# Designing an antibody against a Frankia alni UPF0437 protein

The target is the UPF0437 protein encoded in the nifX-nifW intergenic region of Frankia alni. The site spans two helices, rich in acidic side chains, and the largely nonpolar loop between them.

Target sequence: MTPEPPAPDTASRDAENLDAAAAQQRLRKLHSKATRLKLDLHDLAEDLPIGWEGLLDVARRTYDAYAEIALLEGLAEKETSR

Starting antibody Fv: VH: QVQLVQSGAEVKKPGSSVKVSCKASGYTVITLTSSWVRQAPGQGLEYLGIIRIDYGYTNYNEKFKGRVTITADKSTSTAYMELSSLRSEDTAVYYCARKIYDLSGDFSYRLVWGQGTMVTVSS VL: DVVMTQSPLSLPVTLGQPASISCRSSQSLVDLDGINFLYWFQQRPGQSPRRLIYKGSNRDSGVPDRFSGSGSGTDFTLKISRVEAEDVGVYYCMQGYSSQKTFGQGTKLEIK

The predicted pose of the binder on its target:
Amino acid sequence: MTPEPPAPDTASRDAENLDAAAAQQRLRKLHSKATRLKLDLHDLAEDLPIGWEGLLDVARRTYDAYAEIALLEGLAEKETSR
Amino acid sequence: QVQLVQSGAEVKKPGSSVKVSCKASGYTVITLTSSWVRQAPGQGLEYLGIIRIDYGYTNYNEKFKGRVTITADKSTSTAYMELSSLRSEDTAVYYCARKIYDLSGDFSYRLVWGQGTMVTVSS
Amino acid sequence: DVVMTQSPLSLPVTLGQPASISCRSSQSLVDLDGINFLYWFQQRPGQSPRRLIYKGSNRDSGVPDRFSGSGSGTDFTLKISRVEAEDVGVYYCMQGYSSQKTFGQGTKLEIK
């Protein structure tokens, strides 16, 4: 009789544990990044017309950060609602 | 406590360049801009320009027409102002000013100034 | 360029008395929302400048309430209700309406 399938190698199990911890860490980093972007967007608005050339860049980055946060939080919510 | 520390005084010859540094130090802070102002001996304040650090966007006083360049190094929290083709009338104290936001994440800030850097241009 | 004109250029004041500094701009500094892009700075002897007032009338953090800014459009005033010894220095107005920021000539406040 063949032995039980071997457990995932240490790197694979560490990767799976890091996937859960990495997702939470990713979300924390995104919130920190989004806070800085929101602050930058606010400061840019207060300082116009200086920096108007970067307005769309700041807005796009802010949008992208919050869009990813919403996606990750939505996935976490579905998992816990089971 | 947050400090802005500028590089030391410089004596320069006409036609050369000077690069003044402005480093933010202290506990973790958020700084988004670096502004530069100068003051000739016995005179008032004169705006030189500003950089938005994360994006590299700059605005310069047009009177300097390409002689001023403002840059920043995010990894060292240091901003730089370089003035080229120096003339005797560029003799002044050069100040940096930076908006400092704390870690609370609110939108309040303090405008903090460096100690000033004396640049003397003489033949 | 927006020209900023201060008066007086020299202001001797008795301790405890009020002081008033005028700043006039060559063009309006108020936007469509009624915000005035006028700023006041203080420079004590031998020190770096310090901002006192932003956007016409707002005191920066740590600025005593004896300092007040007023005015709109082209005419602005900085008032000190009771001058203290630590108020000695030069006061500058600045416009931030255009990207080409300009300062007034400065007003030297002295205790007489």

Numbering is sequential along each chain, and antibody residues are marked VH or VL. Every structure and change in binding here comes from computation, with nothing measured. Each variant builds on the current lead, initially the starting design.

## VH loops along the helices

What happens with VH I30E, L32G and Y55D plus VL K55T? Beforehand, VH I30 and L32 rest on target L39, VH Y55 hydrogen-bonds to target D40, and VL K55 pairs with target E46. The modelled interaction gets weaker, and no reliable pose emerges. Adding two acids and removing a lysine probably suits this acidic surface poorly.

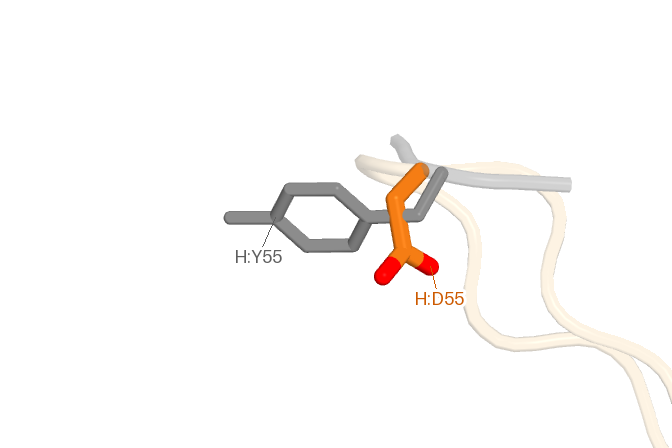
VH Y55D, with the old binder laid onto the new pose, the old side chain gray and the new orange; target residues, blue elsewhere, are too distant to draw. Dashes in these pictures mark polar contacts in a single prediction; the text goes by what most predictions agree on, which may be fewer bonds.

How do VH L32I, T33K and Y55N fare with VL S99V? VH L32 lies against target L39, D40 and D43, and VH Y55 against D40, V58 and R61; the other two only graze the target. This variant is expected to be a weaker binder. Its placement is too uncertain to show why.

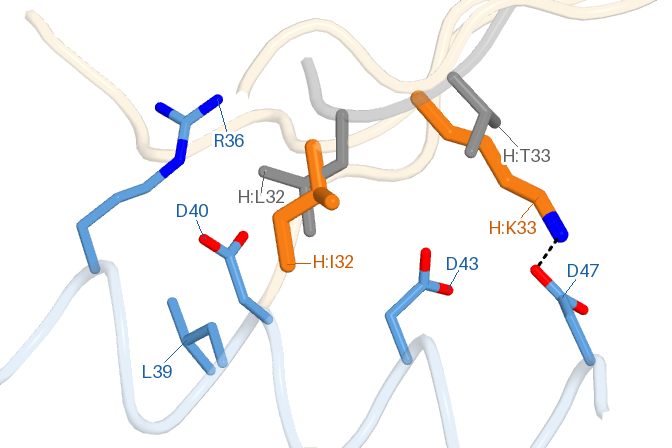
VH L32I and T33K with target R36, L39, D40, D43 and D47.

What about VH D54S and G56D with VL D31N and K101R? Only VH D54 is firmly engaged, forming a salt bridge with target R36 while sitting near the like-charged D40. Predicted binding stays about level, so the lead is unchanged. The serine hydrogen-bonds to target D40 and the arginine pairs with target D47, gains perhaps offset by lost contacts.

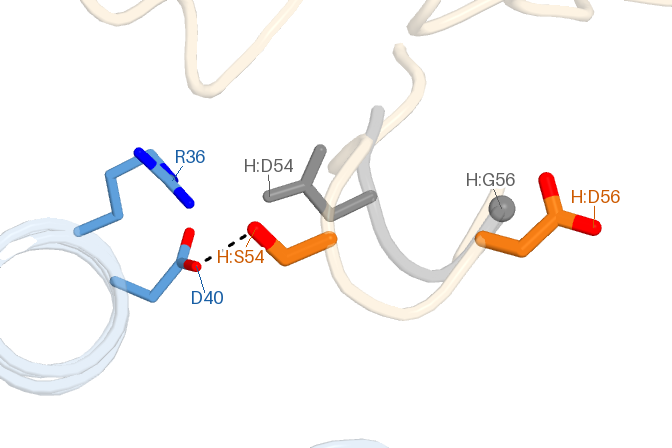
VH D54S and G56D with target R36 and D40.

What follows from VH Y55H, Y57G, Y101R and F107I? The first two rings cover target D40 and the second helix, while the latter two lie along the first helix, where VH Y101 hydrogen-bonds to target D43. The modelled interaction weakens, with no dependable pose. Losing so much aromatic packing at once is a plausible cause.

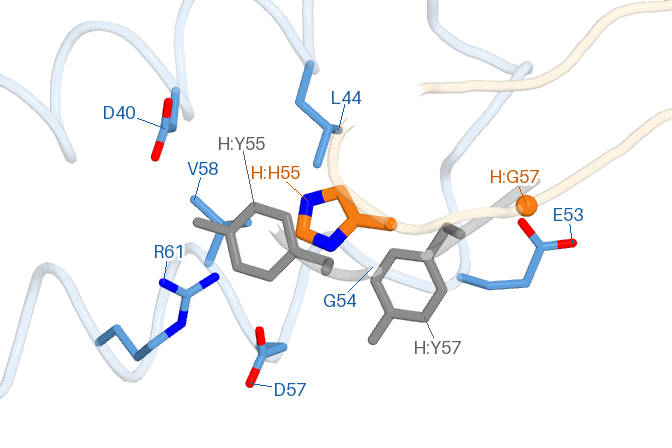
VH Y55H and Y57G with target D40, L44, E53, G54, D57, V58 and R61.

Where do VH V29F, L32P and Y57W take the design, together with VL D31K? VH L32 touches target L39, D40 and D43, VH Y57 touches E53 and G54, and the others have no steady partner. The modelled interaction gets stronger, and this variant becomes the current lead. The proline meets target D43, the tryptophan G51 and the lysine P49. Proline may stiffen its loop and lysine may improve the charge match, but neither effect is isolated.

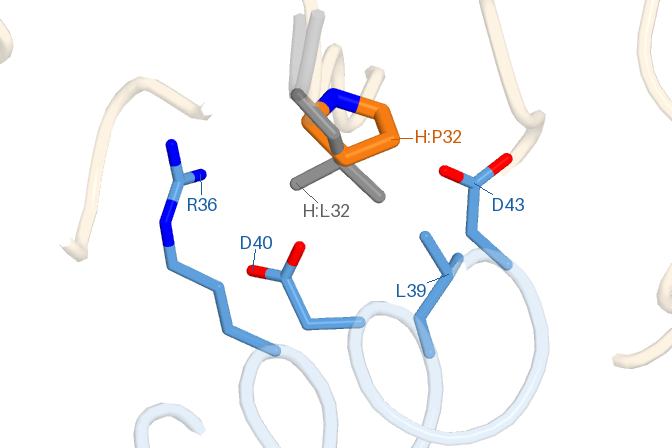
VH L32P with target R36, L39, D40 and D43.

## The VL rim and CDR-H2

What comes of VH T28N with VL F37Q, S98T and S99G? The VH threonine has no steady contact, and the VL residues merely brush target L48 or I50. Expected binding hardly moves, and the current lead stays. The new VL side chains remain peripheral, while gains and losses elsewhere seem to cancel.

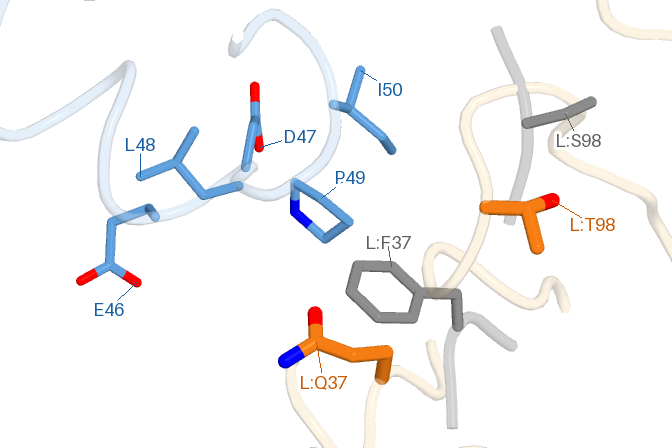
VL F37Q and S98T with target E46, D47, L48, P49 and I50.

What if VH D54S and Y55T accompany VL F37Q? VH D54 pairs with target R36 close to D40, VH Y55 spreads over target D40, D57, V58 and R61, and VL F37 skims L48. The result is expected to be a stronger binder and is carried forward as the current lead. Serine hydrogen-bonds to target D40, and threonine rests on D57. Since VH D54S brought no net gain in different company, relieving the repulsion may help most beside a smaller neighbour.

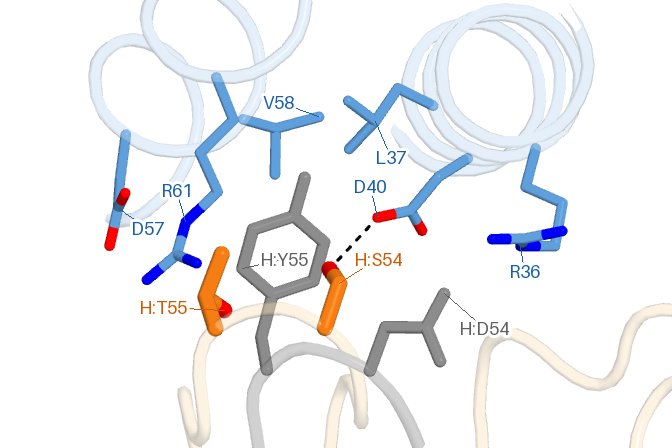
VH Y55T and D54S with target R36, L37, D40, D57, V58 and R61.

How does the lead respond to VH T55Y, W57Y and R110E with VL S98G? VH T55 contacts target D57 and VH W57 contacts G51; the others touch little or nothing. The modelled interaction gets much weaker. Both tyrosines find the second helix, but VH R52 and S54 lose their hydrogen bonds to target D40. The rings may displace the loop, and the added acid may also hurt.

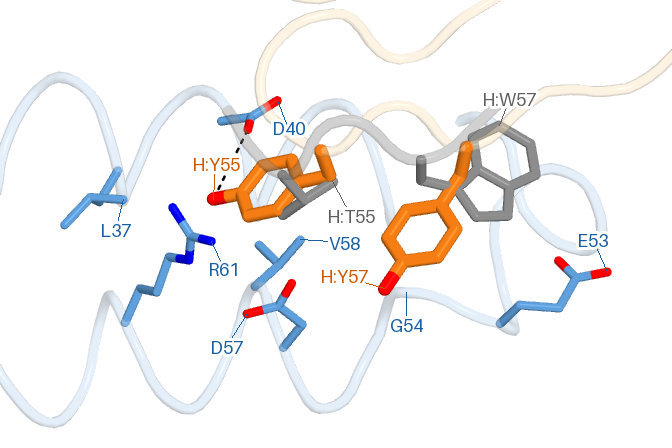
VH T55Y and W57Y with target D40, E53, G54, D57, V58 and R61.

## The acidic centre and surrounding loops

What is the effect of VH Y101S and F107G with VL K55R and S99W? The VH rings together cover target K38, L39, H42 and D43, VL K55 pairs with target E46, and VL S99 touches I50. A far weaker binder is expected, and its pose is unresolved. Stripping the rings from the helix could explain this, as could crowding by tryptophan.

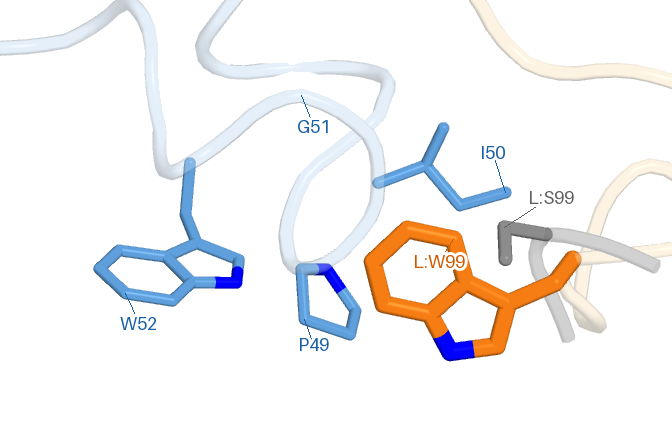
VL S99W with target P49, I50, G51 and W52.

And VH P32L, T55Y and W57Y with VL S99L? The existing residues meet target D43, D57, G51 and I50, respectively. The modelled interaction weakens sharply. All four replacements find packing partners, yet target D40 loses its bonds to VH R52 and S54, including the salt bridge. Extra packing apparently cannot make up for that polar network.

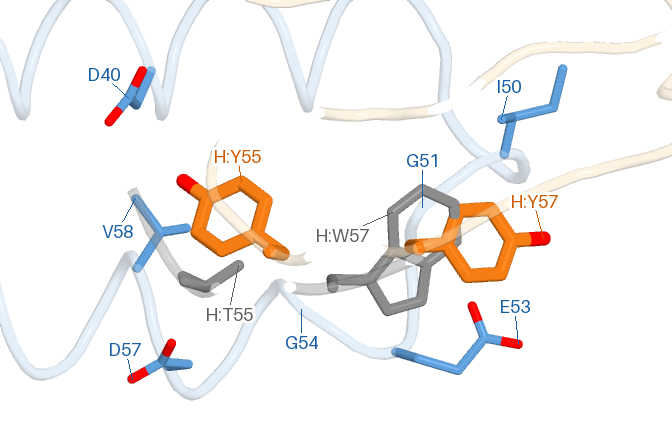
VH W57Y and T55Y with target D40, I50, G51, E53, G54, D57 and V58.

What do VH R52K and K99N do alongside VL S98L? VH R52 forms salt bridges with target D40 and D43, VH K99 with D43 and D47, and VL S98 grazes I50. This variant is expected to bind much more weakly and cannot be placed with confidence. Asparagine removes a positive charge, and lysine probably cannot reproduce arginine's spread of hydrogen bonds.

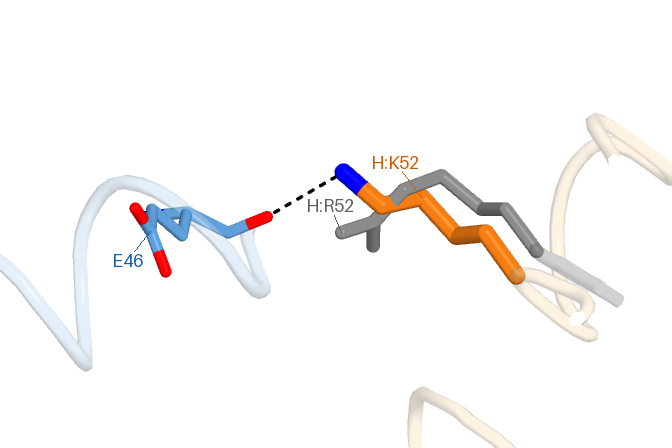
VH R52K, with the old binder laid onto the new pose and target E46 drawn.

How about VH T28N and Y109G with VL S98T and Q100P? VL S98 just reaches target I50, and the rest make no lasting contact. The modelled interaction strengthens, making this the current lead. The new residues stay peripheral, but VH R52 gains a salt bridge to target D47, and VL Q37 and K55 hydrogen-bond to the backbones of target L48 and E46. Glycine and proline may reshape the loops so that other residues sit better.

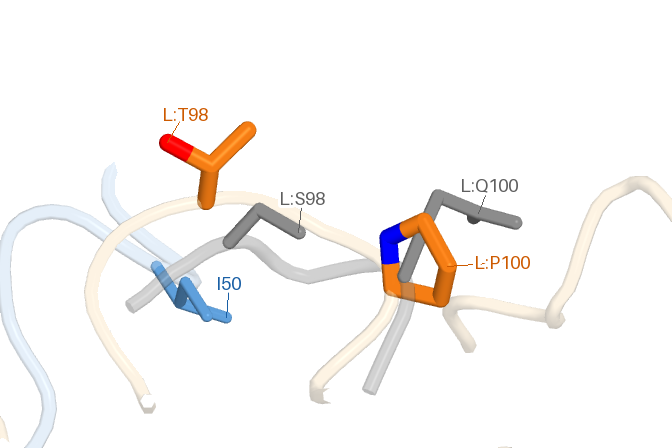
VL S98T and Q100P with target I50.

What results from VH F107G and R110K with VL Q37A and S99L? VH F107 lies on target K38, L39 and H42, VL Q37 bonds to the target L48 backbone, and the others are marginal. Predicted binding is essentially unchanged, so the lead stands. The ring's packing disappears, but VH L103 reaches target R36 and VL L99 meets I50, possibly compensating.

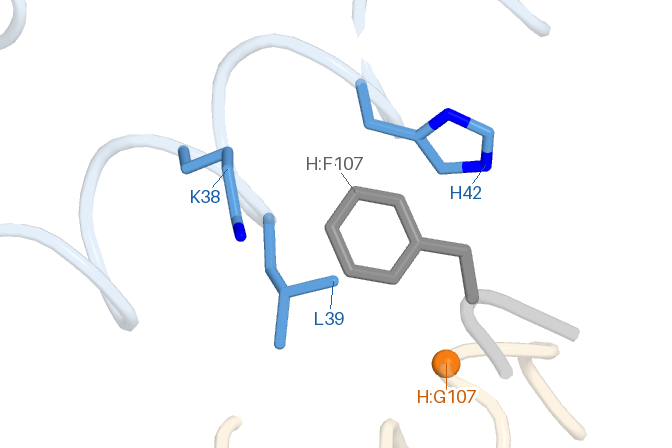
VH F107G with target K38, L39 and H42.

## CDR-H2 between the helices

What happens when VH R52Q, S54R and F107Y join VL K101V? VH R52 bridges target D40, D43 and D47, VH S54 bonds to D40 and R61, VH F107 covers the first helix, and VL K101 touches target I50. The modelled interaction becomes far weaker. Tyrosine preserves the phenylalanine's contacts, but glutamine bonds only to the target G51 backbone. The new arginine pairs with target D40 while approaching the positive R36, probably a poor substitute for the original bridges.

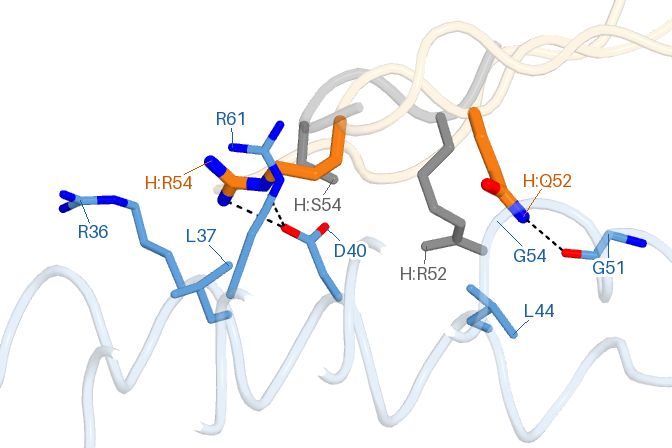
VH R52Q and S54R with target R36, L37, D40, L44, G51, G54 and R61.

How do VH P32L, T55Y and G109S perform with VL T98S? VH P32 rests on target D43 and VH T55 on D57 and R61, while the others scarcely engage. The variant is expected to be a much weaker binder. Leucine and tyrosine both press against target D40, and VH R52 loses its hydrogen bond to that residue's backbone, suggesting crowding.

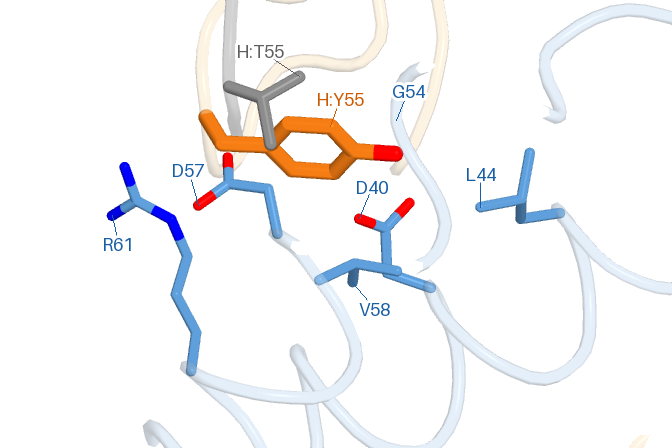
VH T55Y with target D40, L44, G54, D57, V58 and R61.

What of VH S54D and I100V with VL Q37T? VH S54 hydrogen-bonds to target D40 and R61, VL Q37 bonds to target L48, and VH I100 has no steady partner. Predicted binding falls steeply, leaving no trustworthy pose. Renewed repulsion from target D40 is a likely contributor, though the other mutations may share the cost.

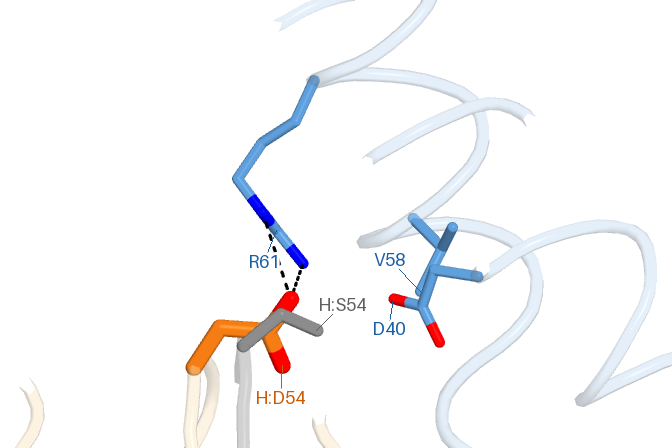
VH S54D with target D40, V58 and R61.

What changes with VH T55N and VL Q37F, K55H and S99F? VH T55 touches target D57 and R61, VL Q37 and K55 bond to target L48 and E46, and VL S99 brushes I50. The modelled interaction holds roughly steady, and the lead is retained. VL F99 settles on target I50 while the other replacements make only glancing contact, suggesting that these rim bonds are replaceable.

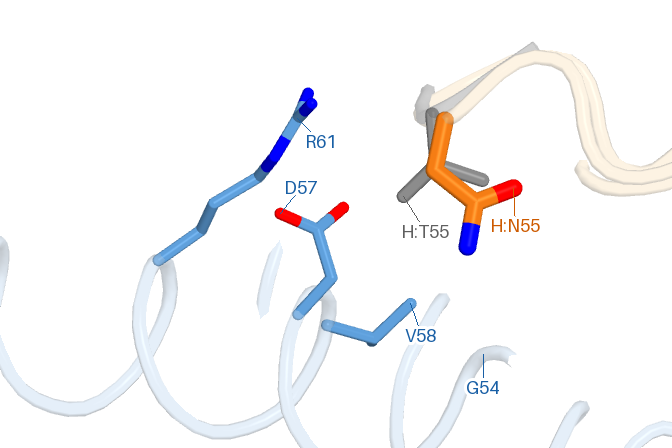
VH T55N with target G54, D57, V58 and R61.

## The whole interface

The best design carries VH T28N, V29F, L32P, D54S, Y55T, Y57W and Y109G, with VL D31K, F37Q, S98T and Q100P. It is expected to be a far stronger binder than the start, and its interface is confidently modelled.

Final sequence: VH: QVQLVQSGAEVKKPGSSVKVSCKASGYNFITPTSSWVRQAPGQGLEYLGIIRISTGWTNYNEKFKGRVTITADKSTSTAYMELSSLRSEDTAVYYCARKIYDLSGDFSGRLVWGQGTMVTVSS VL: DVVMTQSPLSLPVTLGQPASISCRSSQSLVKLDGINQLYWFQQRPGQSPRRLIYKGSNRDSGVPDRFSGSGSGTDFTLKISRVEAEDVGVYYCMQGYTSPKTFGQGTKLEIK

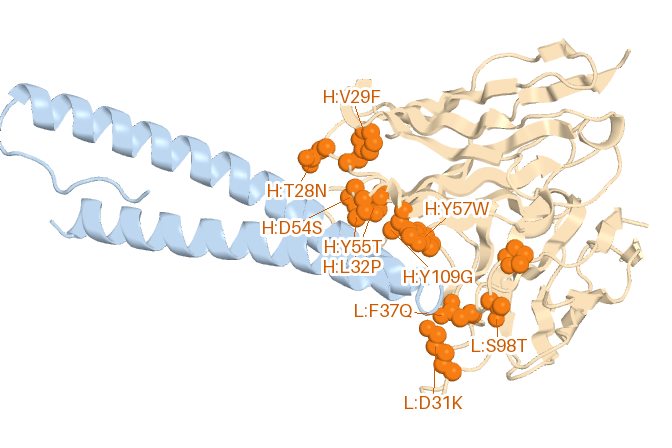
The final complex, with the target pale blue, the binder pale orange and side chains that differ from the start as orange spheres.

Because mutations come in groups, preferences at single positions are inferences. The predictions favor positive charge facing target D40, D43 and D47, supplied by VH R52 and K99. Around that centre they favor compact residues: proline at VH 32, a neutral hydrogen-bond donor such as serine at VH 54, and a small polar side chain such as threonine at VH 55. They also favor keeping VH W57 against target G51 and VH Y101 against target L39 and D43.

There appears to be more freedom at VH 107 and VL 37, 55 and 99, and loop residues outside direct contact are worth exploring. The predictions argue against acids near target D40, bulky tyrosine at VH 55, and any change that loosens the hold of VH R52 on the target's aspartates.